Side-chain requirements of a nanobody against a bacterial 4-hydroxybenzoyl-CoA thioesterase

The site on this 4-hydroxybenzoyl-CoA thioesterase posed a problem of mixed charge. Acidic and basic side chains lay close together on its helices and loops, with little nonpolar surface between them, so a charge that complemented one residue risked repelling the next.

Target sequence: MKIVHHANYVRYLELARVAWMDEHDRPYRAYVAEGLHFATIRVEVDYRRSAAFDDVLEIATWMEWVRGASLRMSYAIHREGEVLAVAATEHAMVDESGRPRRIPKDRRDALATRALSRRQGA

Starting nanobody: QVKLEESGGGLVQAGGSLRLSCAASGSTLNIRTMGWFRQAPGKEREFVADIRLKRNKTYYADSVKGRFTIYRDNYKNTVYLQMNSLKPEDTAVYYCNANDKKTGKDYWGQGTQVTVSS

In silico complex, binder last:
Amino acid sequence: MKIVHHANYVRYLELARVAWMDEHDRPYRAYVAEGLHFATIRVEVDYRRSAAFDDVLEIATWMEWVRGASLRMSYAIHREGEVLAVAATEHAMVDESGRPRRIPKDRRDALATRALSRRQGA
Amino acid sequence: QVKLEESGGGLVQAGGSLRLSCAASGSTLNIRTMGWFRQAPGKEREFVADIRLKRNKTYYADSVKGRFTIYRDNYKNTVYLQMNSLKPEDTAVYYCNANDKKTGKDYWGQGTQVTVSS
């Protein structure tokens, strides 16, 4: 019996975040075109059940919060409705040289509306 | 190239209503999101509302929720912002924005002035 390698979930989280941004914000390449990048600064994964190598996984993804220069994403990984893992990632905005940058206010405000529509009434 | 033309701005008393329109023309096949941003003198441009054209999913800034409604004309590349219960704090230049899915580029209109008098 094979267990899904931990690195596979981290790769899936990156794909899910990019897909979430494409659906709810802007394509990630729009930030790159402005010389901005979201650098991953934290990854958290809580494994609850094993997954097999060929399992079809569904990843629920939402933004937990956005701040002046960083944001947090949350994830739930399912197989046929069963939760296999929950995860979170945090990302900081940097420029092409790796220096910290603030998320532009208009983009930060737009992102915050996506978090409020998912988790918070505030 | 996408061109955005805003209209519908003007002067209105507090409590009044205005409807802004934004018509997109040119190479519009890949536009995924259209929306409104605003900028008051001395302030940063801020998000007001946008709409995802695929499923008409809408998002609003907290300061306008319940008062403003964004919607589109499915036959035209036109997006509307219905602004009700206007406040002096809503006074700003309102900019239409469109985001191209294929290139990732943002297009901006020239802006339309909204002035809410007390």
């Amino acid at each position: 019996m094979k267990i899904v390698h931990h690195a596979n979930y981290v790769r899936y989280l990156e794909l899910a975040r990019v897909a979430w941004m494409d659906e709810h914000d802007r394509p990630y390449r729009a930030y790159v075109a402005e010389g901005l990048h979201f650098a991953t600064i934290r990854v958290e994964v809580d494994y609850r059940r094993s997954a097999a190598f060929d399992d079809v996984l569904e990843i629920a993804t939402w933004m937990e919060w956005v701040r002046g220069a960083s944001l947090r994403m949350s994830y739930a990984i399912h197989r046929e409705g069963e939760v296999l893992a929950v995860a979170a990632t945090e990302h900081a905005m940097v420029d092409e040289s790796g220096r910290p940058r603030r998320i532009p206010k208009d983009r930060r405000d737009a992102l915050a509306t996506r978090a409020l529509s998912r988790r918070q009434g505030a | 190239q996408v061109k955005l033309e805003e209209s519908g701005g003007g002067l209105v008393q507090a409590g009044g209503s205005l409807r802004l329109s934004c018509a997109a023309s040119g190479s519009t096949l890949n536009i995924r999101t259209m929306g409104w941003f605003r900028q008051a003198p001395g302030k940063e441009r801020e998000f007001v509302a946008d709409i995802r054209l695929k499923r008409n999913k809408t998002y609003y800034a907290d300061s306008v929720k319940g008062r403003f409604t964004i919607y589109r004309d499915n036959y035209k590349n036109t997006v509307y912002l219905q602004m009700n219960s206007l406040k002096p704090e809503d006074t700003a230049v309102y900019y239409c924005n469109a985001n191209d899915k294929k290139t990732g580029k943002d297009y901006w209109g020239q802006g339309t002035q909204v002035t809410v008098s007390s």

All structures and outcomes were computed, with each effect inferred by comparing predicted interfaces, and none was measured. Residues were numbered sequentially along each chain, without an antibody numbering scheme.

Initially, the nanobody's CDR1 and CDR2 faced target D22, E23 and R114, its CDR3 faced target R26 and R29, and its framework lay along the target helix bearing K105 to T113. Every edit was made in the nanobody and judged against the parent, the best design up to that point.

1. With D106R, affinity for the target was predicted to decrease. The nanobody's D106, in CDR3, had formed a salt bridge with target R26, although it also lay near target E34. The mutant could not be placed reliably, plausibly because arginine turned that attraction into repulsion.

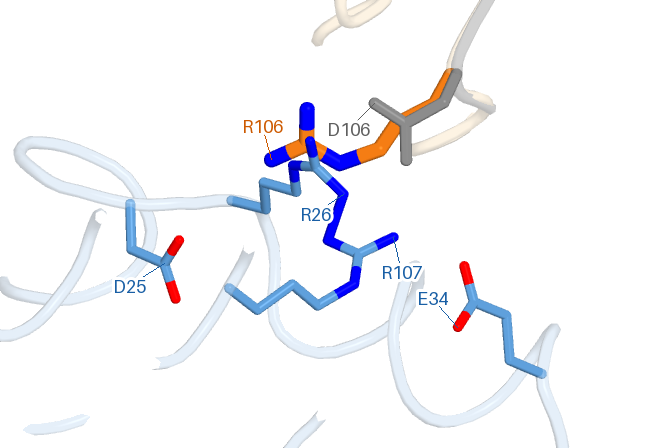
D106R overlaid on the parent's pose near target R26 and E34, with the old side chain gray, the new one orange and target residues blue. Throughout, dashed lines are the polar contacts of just the one model drawn; the text goes by what most predictions agree on, which may be fewer bonds.

2. Engineering in R32K/D106Y gave the target a looser predicted partner. R32, in CDR1, had hydrogen-bonded to the backbone of target D22 and rested against D22 and P27, while tyrosine at 106 could not supply the salt bridge. No dependable pose emerged, and the two effects could not be separated.

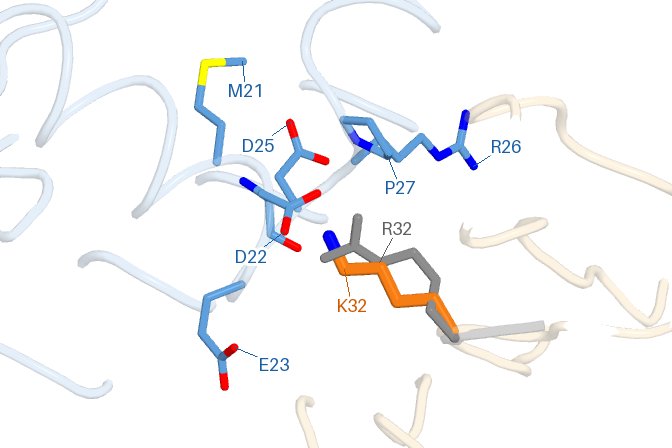
R32K overlaid on the parent's pose near target D22 and P27.

3. The Y59N/D106E mutant's affinity probably sank below the parent's. Y59, in CDR2, had lain against target T113 and R114. Glutamate preserved the charge at 106, yet the pose became uncertain; the missing ring, the longer acid or both may have been responsible.

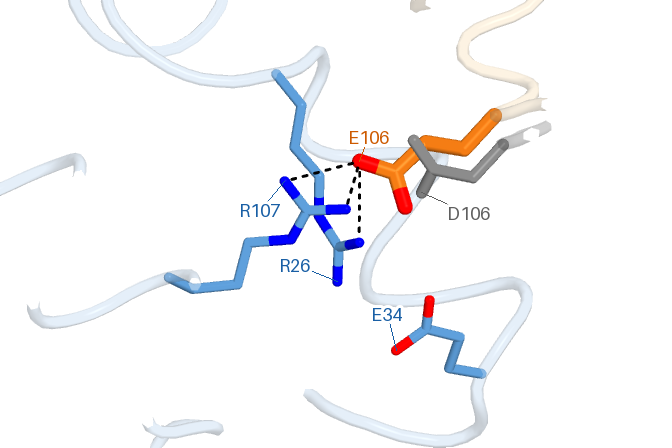
D106E with target R26, E34 and R107.

4. Owing to N99F, the modelled complex strengthened. Asparagine at this CDR3 position had packed against target R26, whereas phenylalanine also reached P27, which nanobody R32 ceased to touch. An aromatic ring presumably suited the proline and the aliphatic stem of the arginine. This mutant became the parent.

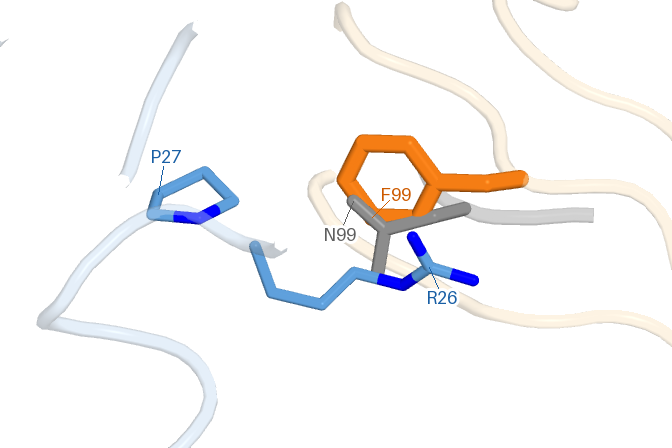
N99F with target R26 and P27.

5. With G104L, predicted affinity increased greatly. Glycine in CDR3 had only grazed target R29 and A30, but leucine packed against both, probably burying exposed nonpolar surface. Elsewhere, nanobody R45 gained a backbone hydrogen bond with target K105, R55 met target E23, and Y59 hydrogen-bonded to target H24. The edit was carried forward.

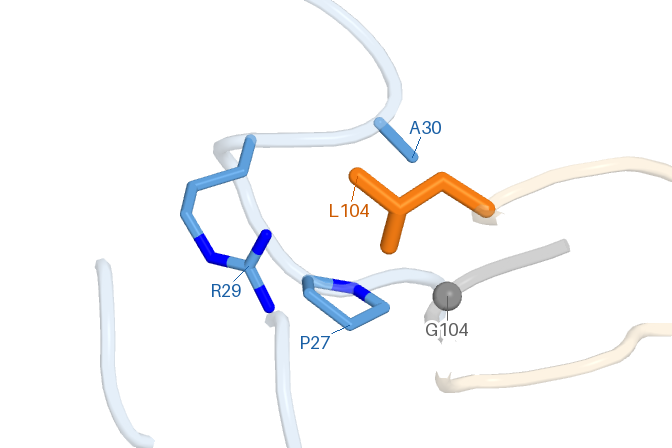
G104L with target P27, R29 and A30.

6. Introducing F99D made the nanobody a far looser partner in the prediction. The ring had by then covered target R26, P27 and A30, and without it no reliable pose was found. Despite the nearby arginine, this position appeared to need nonpolar bulk more than an opposite charge.

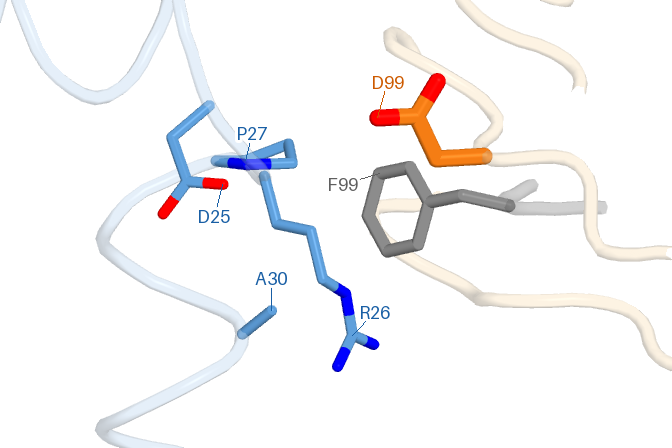
F99D with target R26, P27 and A30.

7. The T33R mutant's computed affinity fell below the parent's. Threonine in CDR1 had scarcely reached target R26. Arginine hydrogen-bonded to the backbone of target E23 and D25 and packed against H24, but approached the positive R26 and R114. Nanobody R32 gained a salt bridge with target D22 while losing its bond to the D25 backbone. Repulsion probably outweighed the gains.

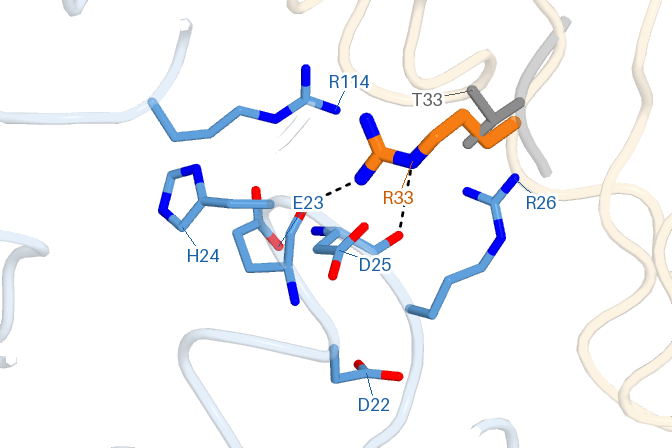
T33R with target E23, H24, D25, R26 and R114.

8. Owing to L104S, the modelled complex weakened sharply. Serine still touched target R29 and A30 and added a hydrogen bond to R29, but the contacts that nanobody R45, R55 and Y59 had gained with leucine disappeared. A small polar group seemed a poor substitute for hydrophobic volume.

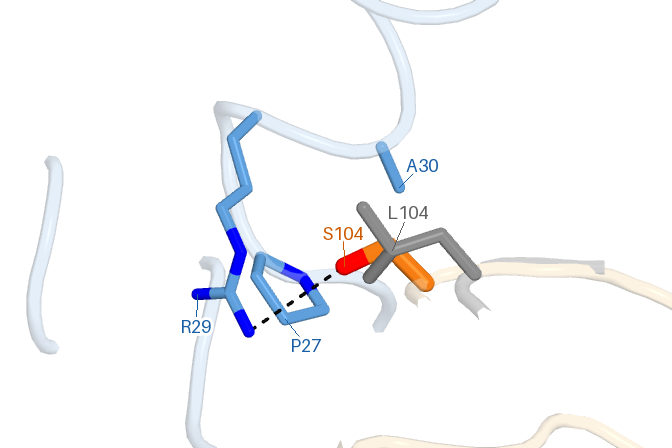
L104S with target P27, R29 and A30.

9. With K57R/Y59W, affinity was expected to increase. In CDR2, K57 had lacked a stable partner, whereas arginine formed a salt bridge with target E23 and a hydrogen bond with H24. Tryptophan gave up tyrosine's hydrogen bond to target H24 and its contact with T113, packing instead against H24 and R114. Nanobody R32 also paired with target D22. Both edits entered the parent, their individual shares unresolved.

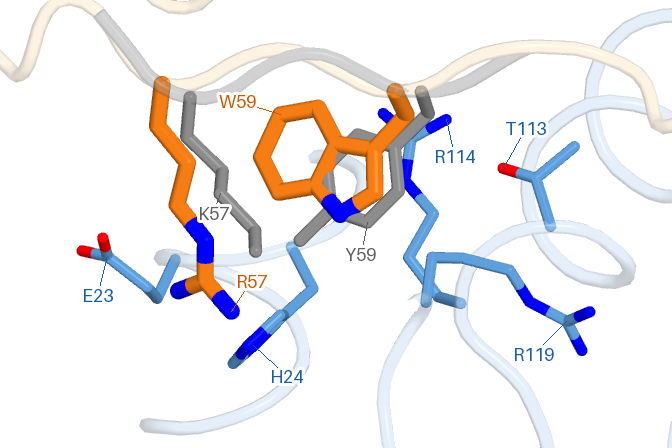
K57R/Y59W with target E23, H24, T113 and R114.

10. Engineering in T33R/W59Y left the target with a much looser predicted partner. Tyrosine recovered its earlier contacts, but R33 lay near target R114 without compensating bonds. Nanobody R32 and R52 lost hydrogen bonds to the backbone of target D25 and E23, respectively. The cost of the reversion itself could not be isolated.

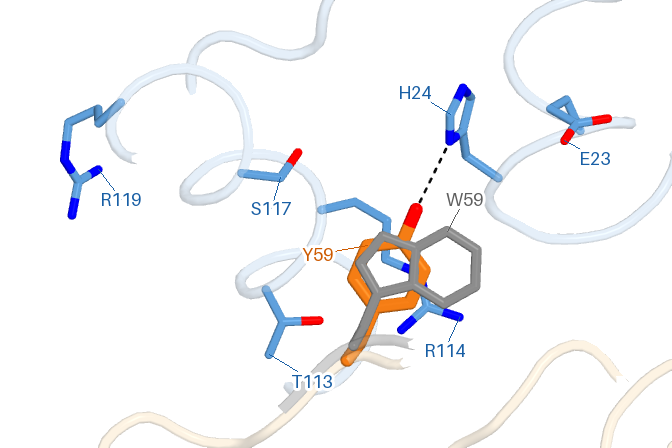
W59Y with target H24, T113 and R114.

11. The R55Q mutant's affinity probably stayed level with that of the parent, which was retained. R55, in CDR2, had packed against target E23 and formed a salt bridge with it; glutamine made no lasting contact. The bridge may have been redundant because nanobody R52 and R57 also engaged E23.

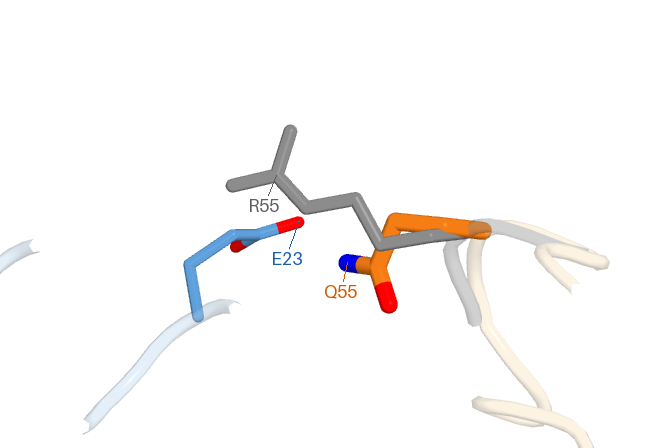
R55Q with target E23.

12. Owing to T33R, made alone in the current parent, the modelled complex weakened greatly. Arginine again bonded to the backbone of target E23 and D25, approached R26 and R114, and cost nanobody R32 its bond to D25. This charge therefore sufficed for a large predicted loss even with W59 present.

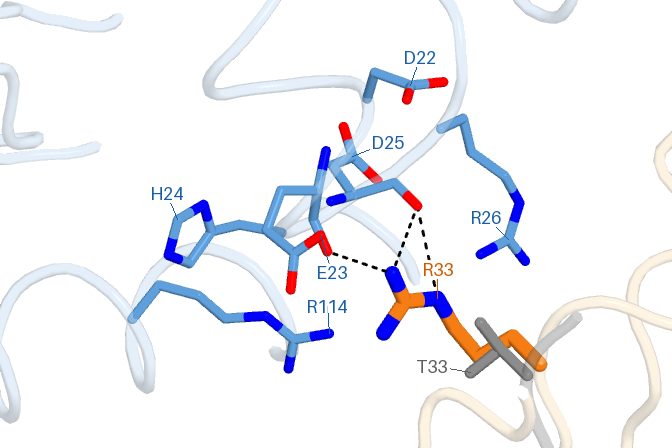
T33R with target D22 through R26 and R114.

13. With R57E, predicted affinity decreased. The bonds to target E23 and H24 gave way to an acid close to E23, and nanobody R52 and R55 stopped packing against that residue. A new salt bridge with target R119 apparently did not compensate.

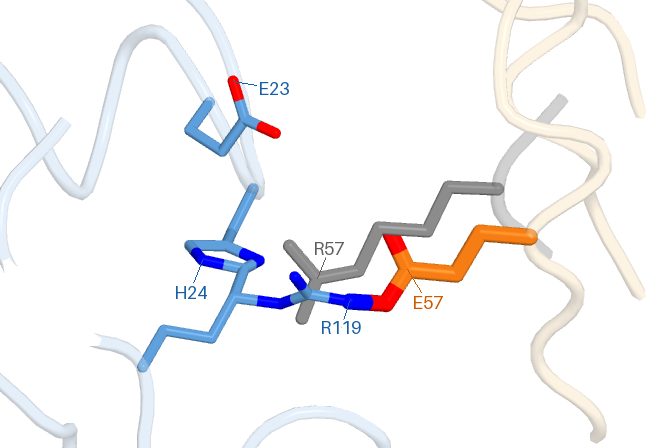
R57E with target E23, H24 and R119.

14. Introducing F99G produced a far looser partner in the prediction. Glycine offered no side chain to cover target R26, P27 and A30, and the pose became uncertain. As with aspartate, loss of the ring was the likely cause.

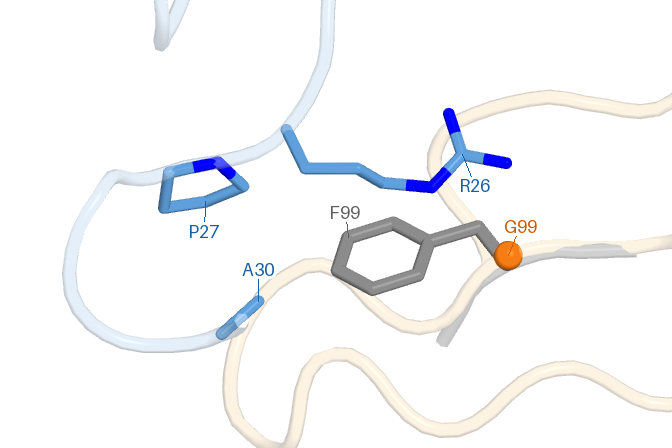
F99G overlaid on the parent's pose near target R26, P27 and A30.

15. The R55Y mutant's computed affinity remained about equal to the parent's, and the edit was not kept. Tyrosine, like glutamine, surrendered the salt bridge with target E23 and found no steady replacement, again suggesting that position 55 contributed little.

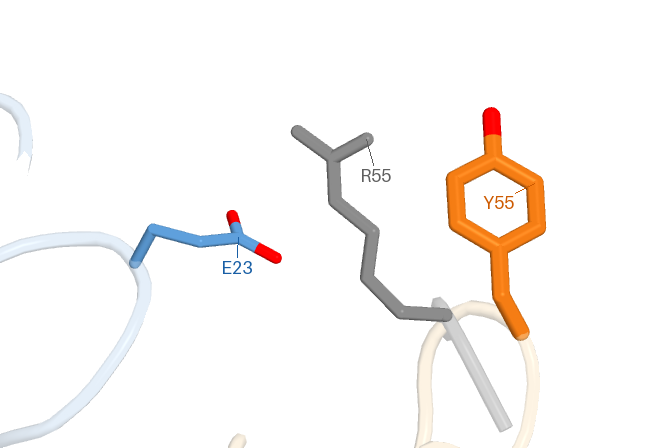
R55Y with target E23.

16. Owing to R55S/D106N, the modelled complex weakened markedly. The salt bridges to target E23 and R26, respectively, both became hydrogen bonds. Given the tolerance already seen at 55, neutralizing nanobody D106 was the likelier cause, although neither edit was tested alone.

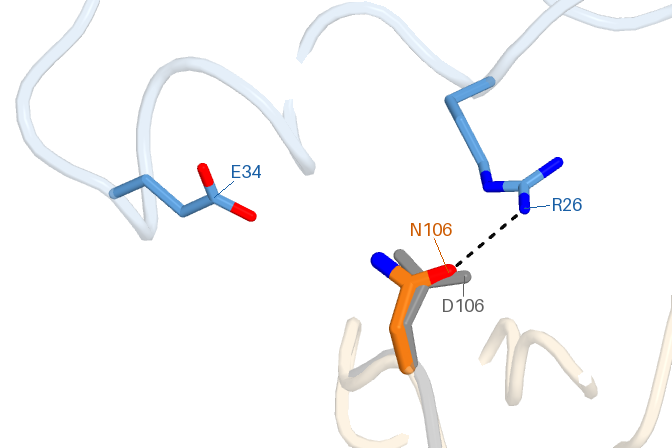
D106N with target R26 and E34.

17. With T33R/R55Y, affinity was predicted to decrease. Y55 had no steady partner, while R33 repeated its backbone bonds and its approach to target R26 and R114. Nanobody D106 gained a salt bridge with target R107. The loss was smaller than with T33R alone, a difference the contacts did not clearly explain.

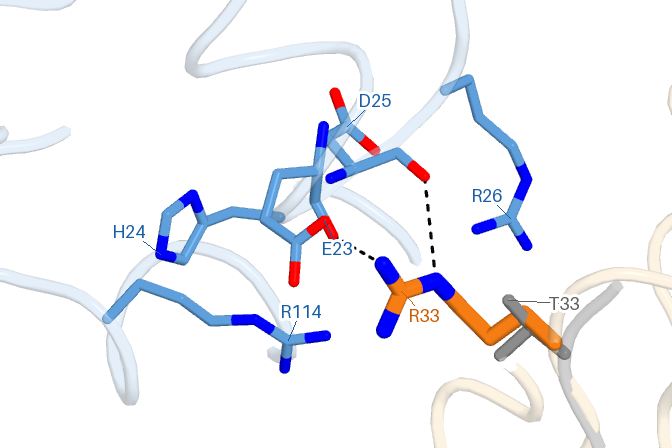
T33R with target E23, D25, R26 and R114.

18. Engineering in R55A/D106S gave the target a looser predicted partner. Alanine lost hold of target E23 and serine only brushed R26, although nanobody R52 gained a hydrogen bond to the backbone of target D22. Suspicion again fell on the missing acid at 106.

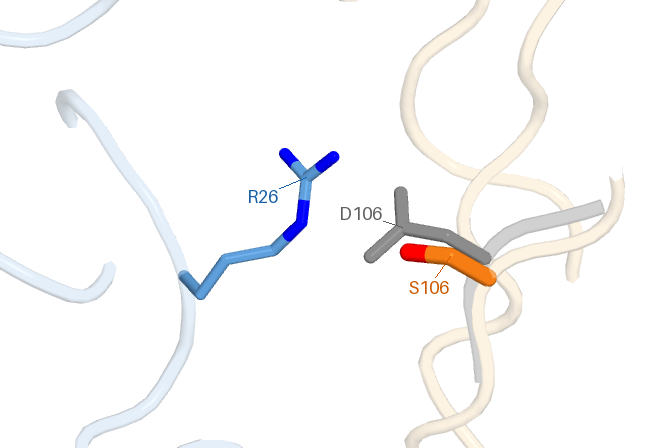
D106S with target R26.

19. The W59Q/D106Q mutant's affinity probably sank far below the parent's. The edits removed both the ring lying against target H24 and R114 and the charge paired with R26. No reliable pose remained, and either change could have contributed.

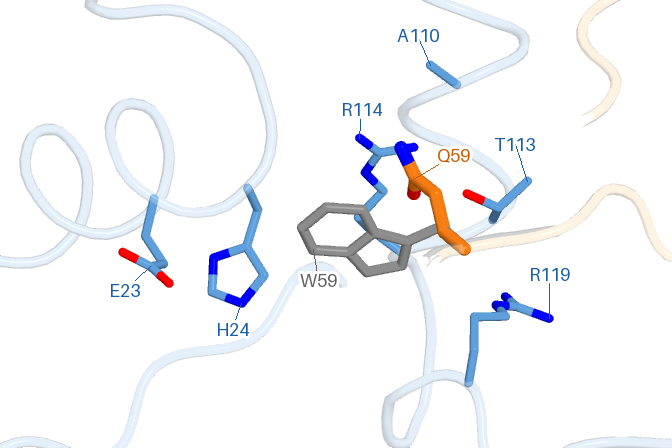
W59Q overlaid on the parent's pose near target H24 and R114.

The best design overall was mutant 9, which carried K57R/Y59W/N99F/G104L. It had a confidently modelled interface and was predicted to bind far better than the starting nanobody.

Final nanobody: QVKLEESGGGLVQAGGSLRLSCAASGSTLNIRTMGWFRQAPGKEREFVADIRLKRNRTWYADSVKGRFTIYRDNYKNTVYLQMNSLKPEDTAVYYCNAFDKKTLKDYWGQGTQVTVSS

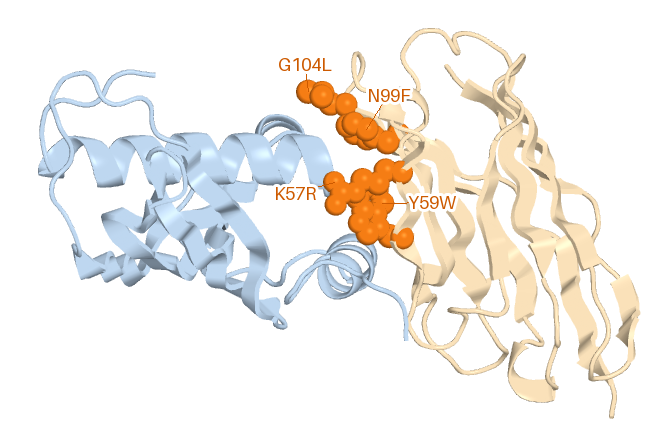
The final complex, with the target pale blue, the nanobody pale orange and side chains that differ from the start as orange spheres.

The predictions favored nonpolar bulk in CDR3, with phenylalanine at 99 and leucine at 104 covering target R26, P27, R29 and A30. They also favored aspartate at nanobody position 106, opposite target R26; every mutant that replaced it fared worse, although only the charge reversal was tested alone. In CDR2, arginine at 57 and tryptophan at 59 were preferred as a pair against target E23, H24 and R114, while position 55 tolerated glutamine or tyrosine. Nanobody R32, D50, R52 and the framework residues also carried the interface, but were never varied individually.

The predictions disfavored small or polar residues at 99 and 104, an acid at 57, and arginine at 33, where extra hydrogen bonds came with proximity to the target's own arginines. On this evidence, the site was best served by covering its limited nonpolar surface and placing charges where they had a clear opposite partner.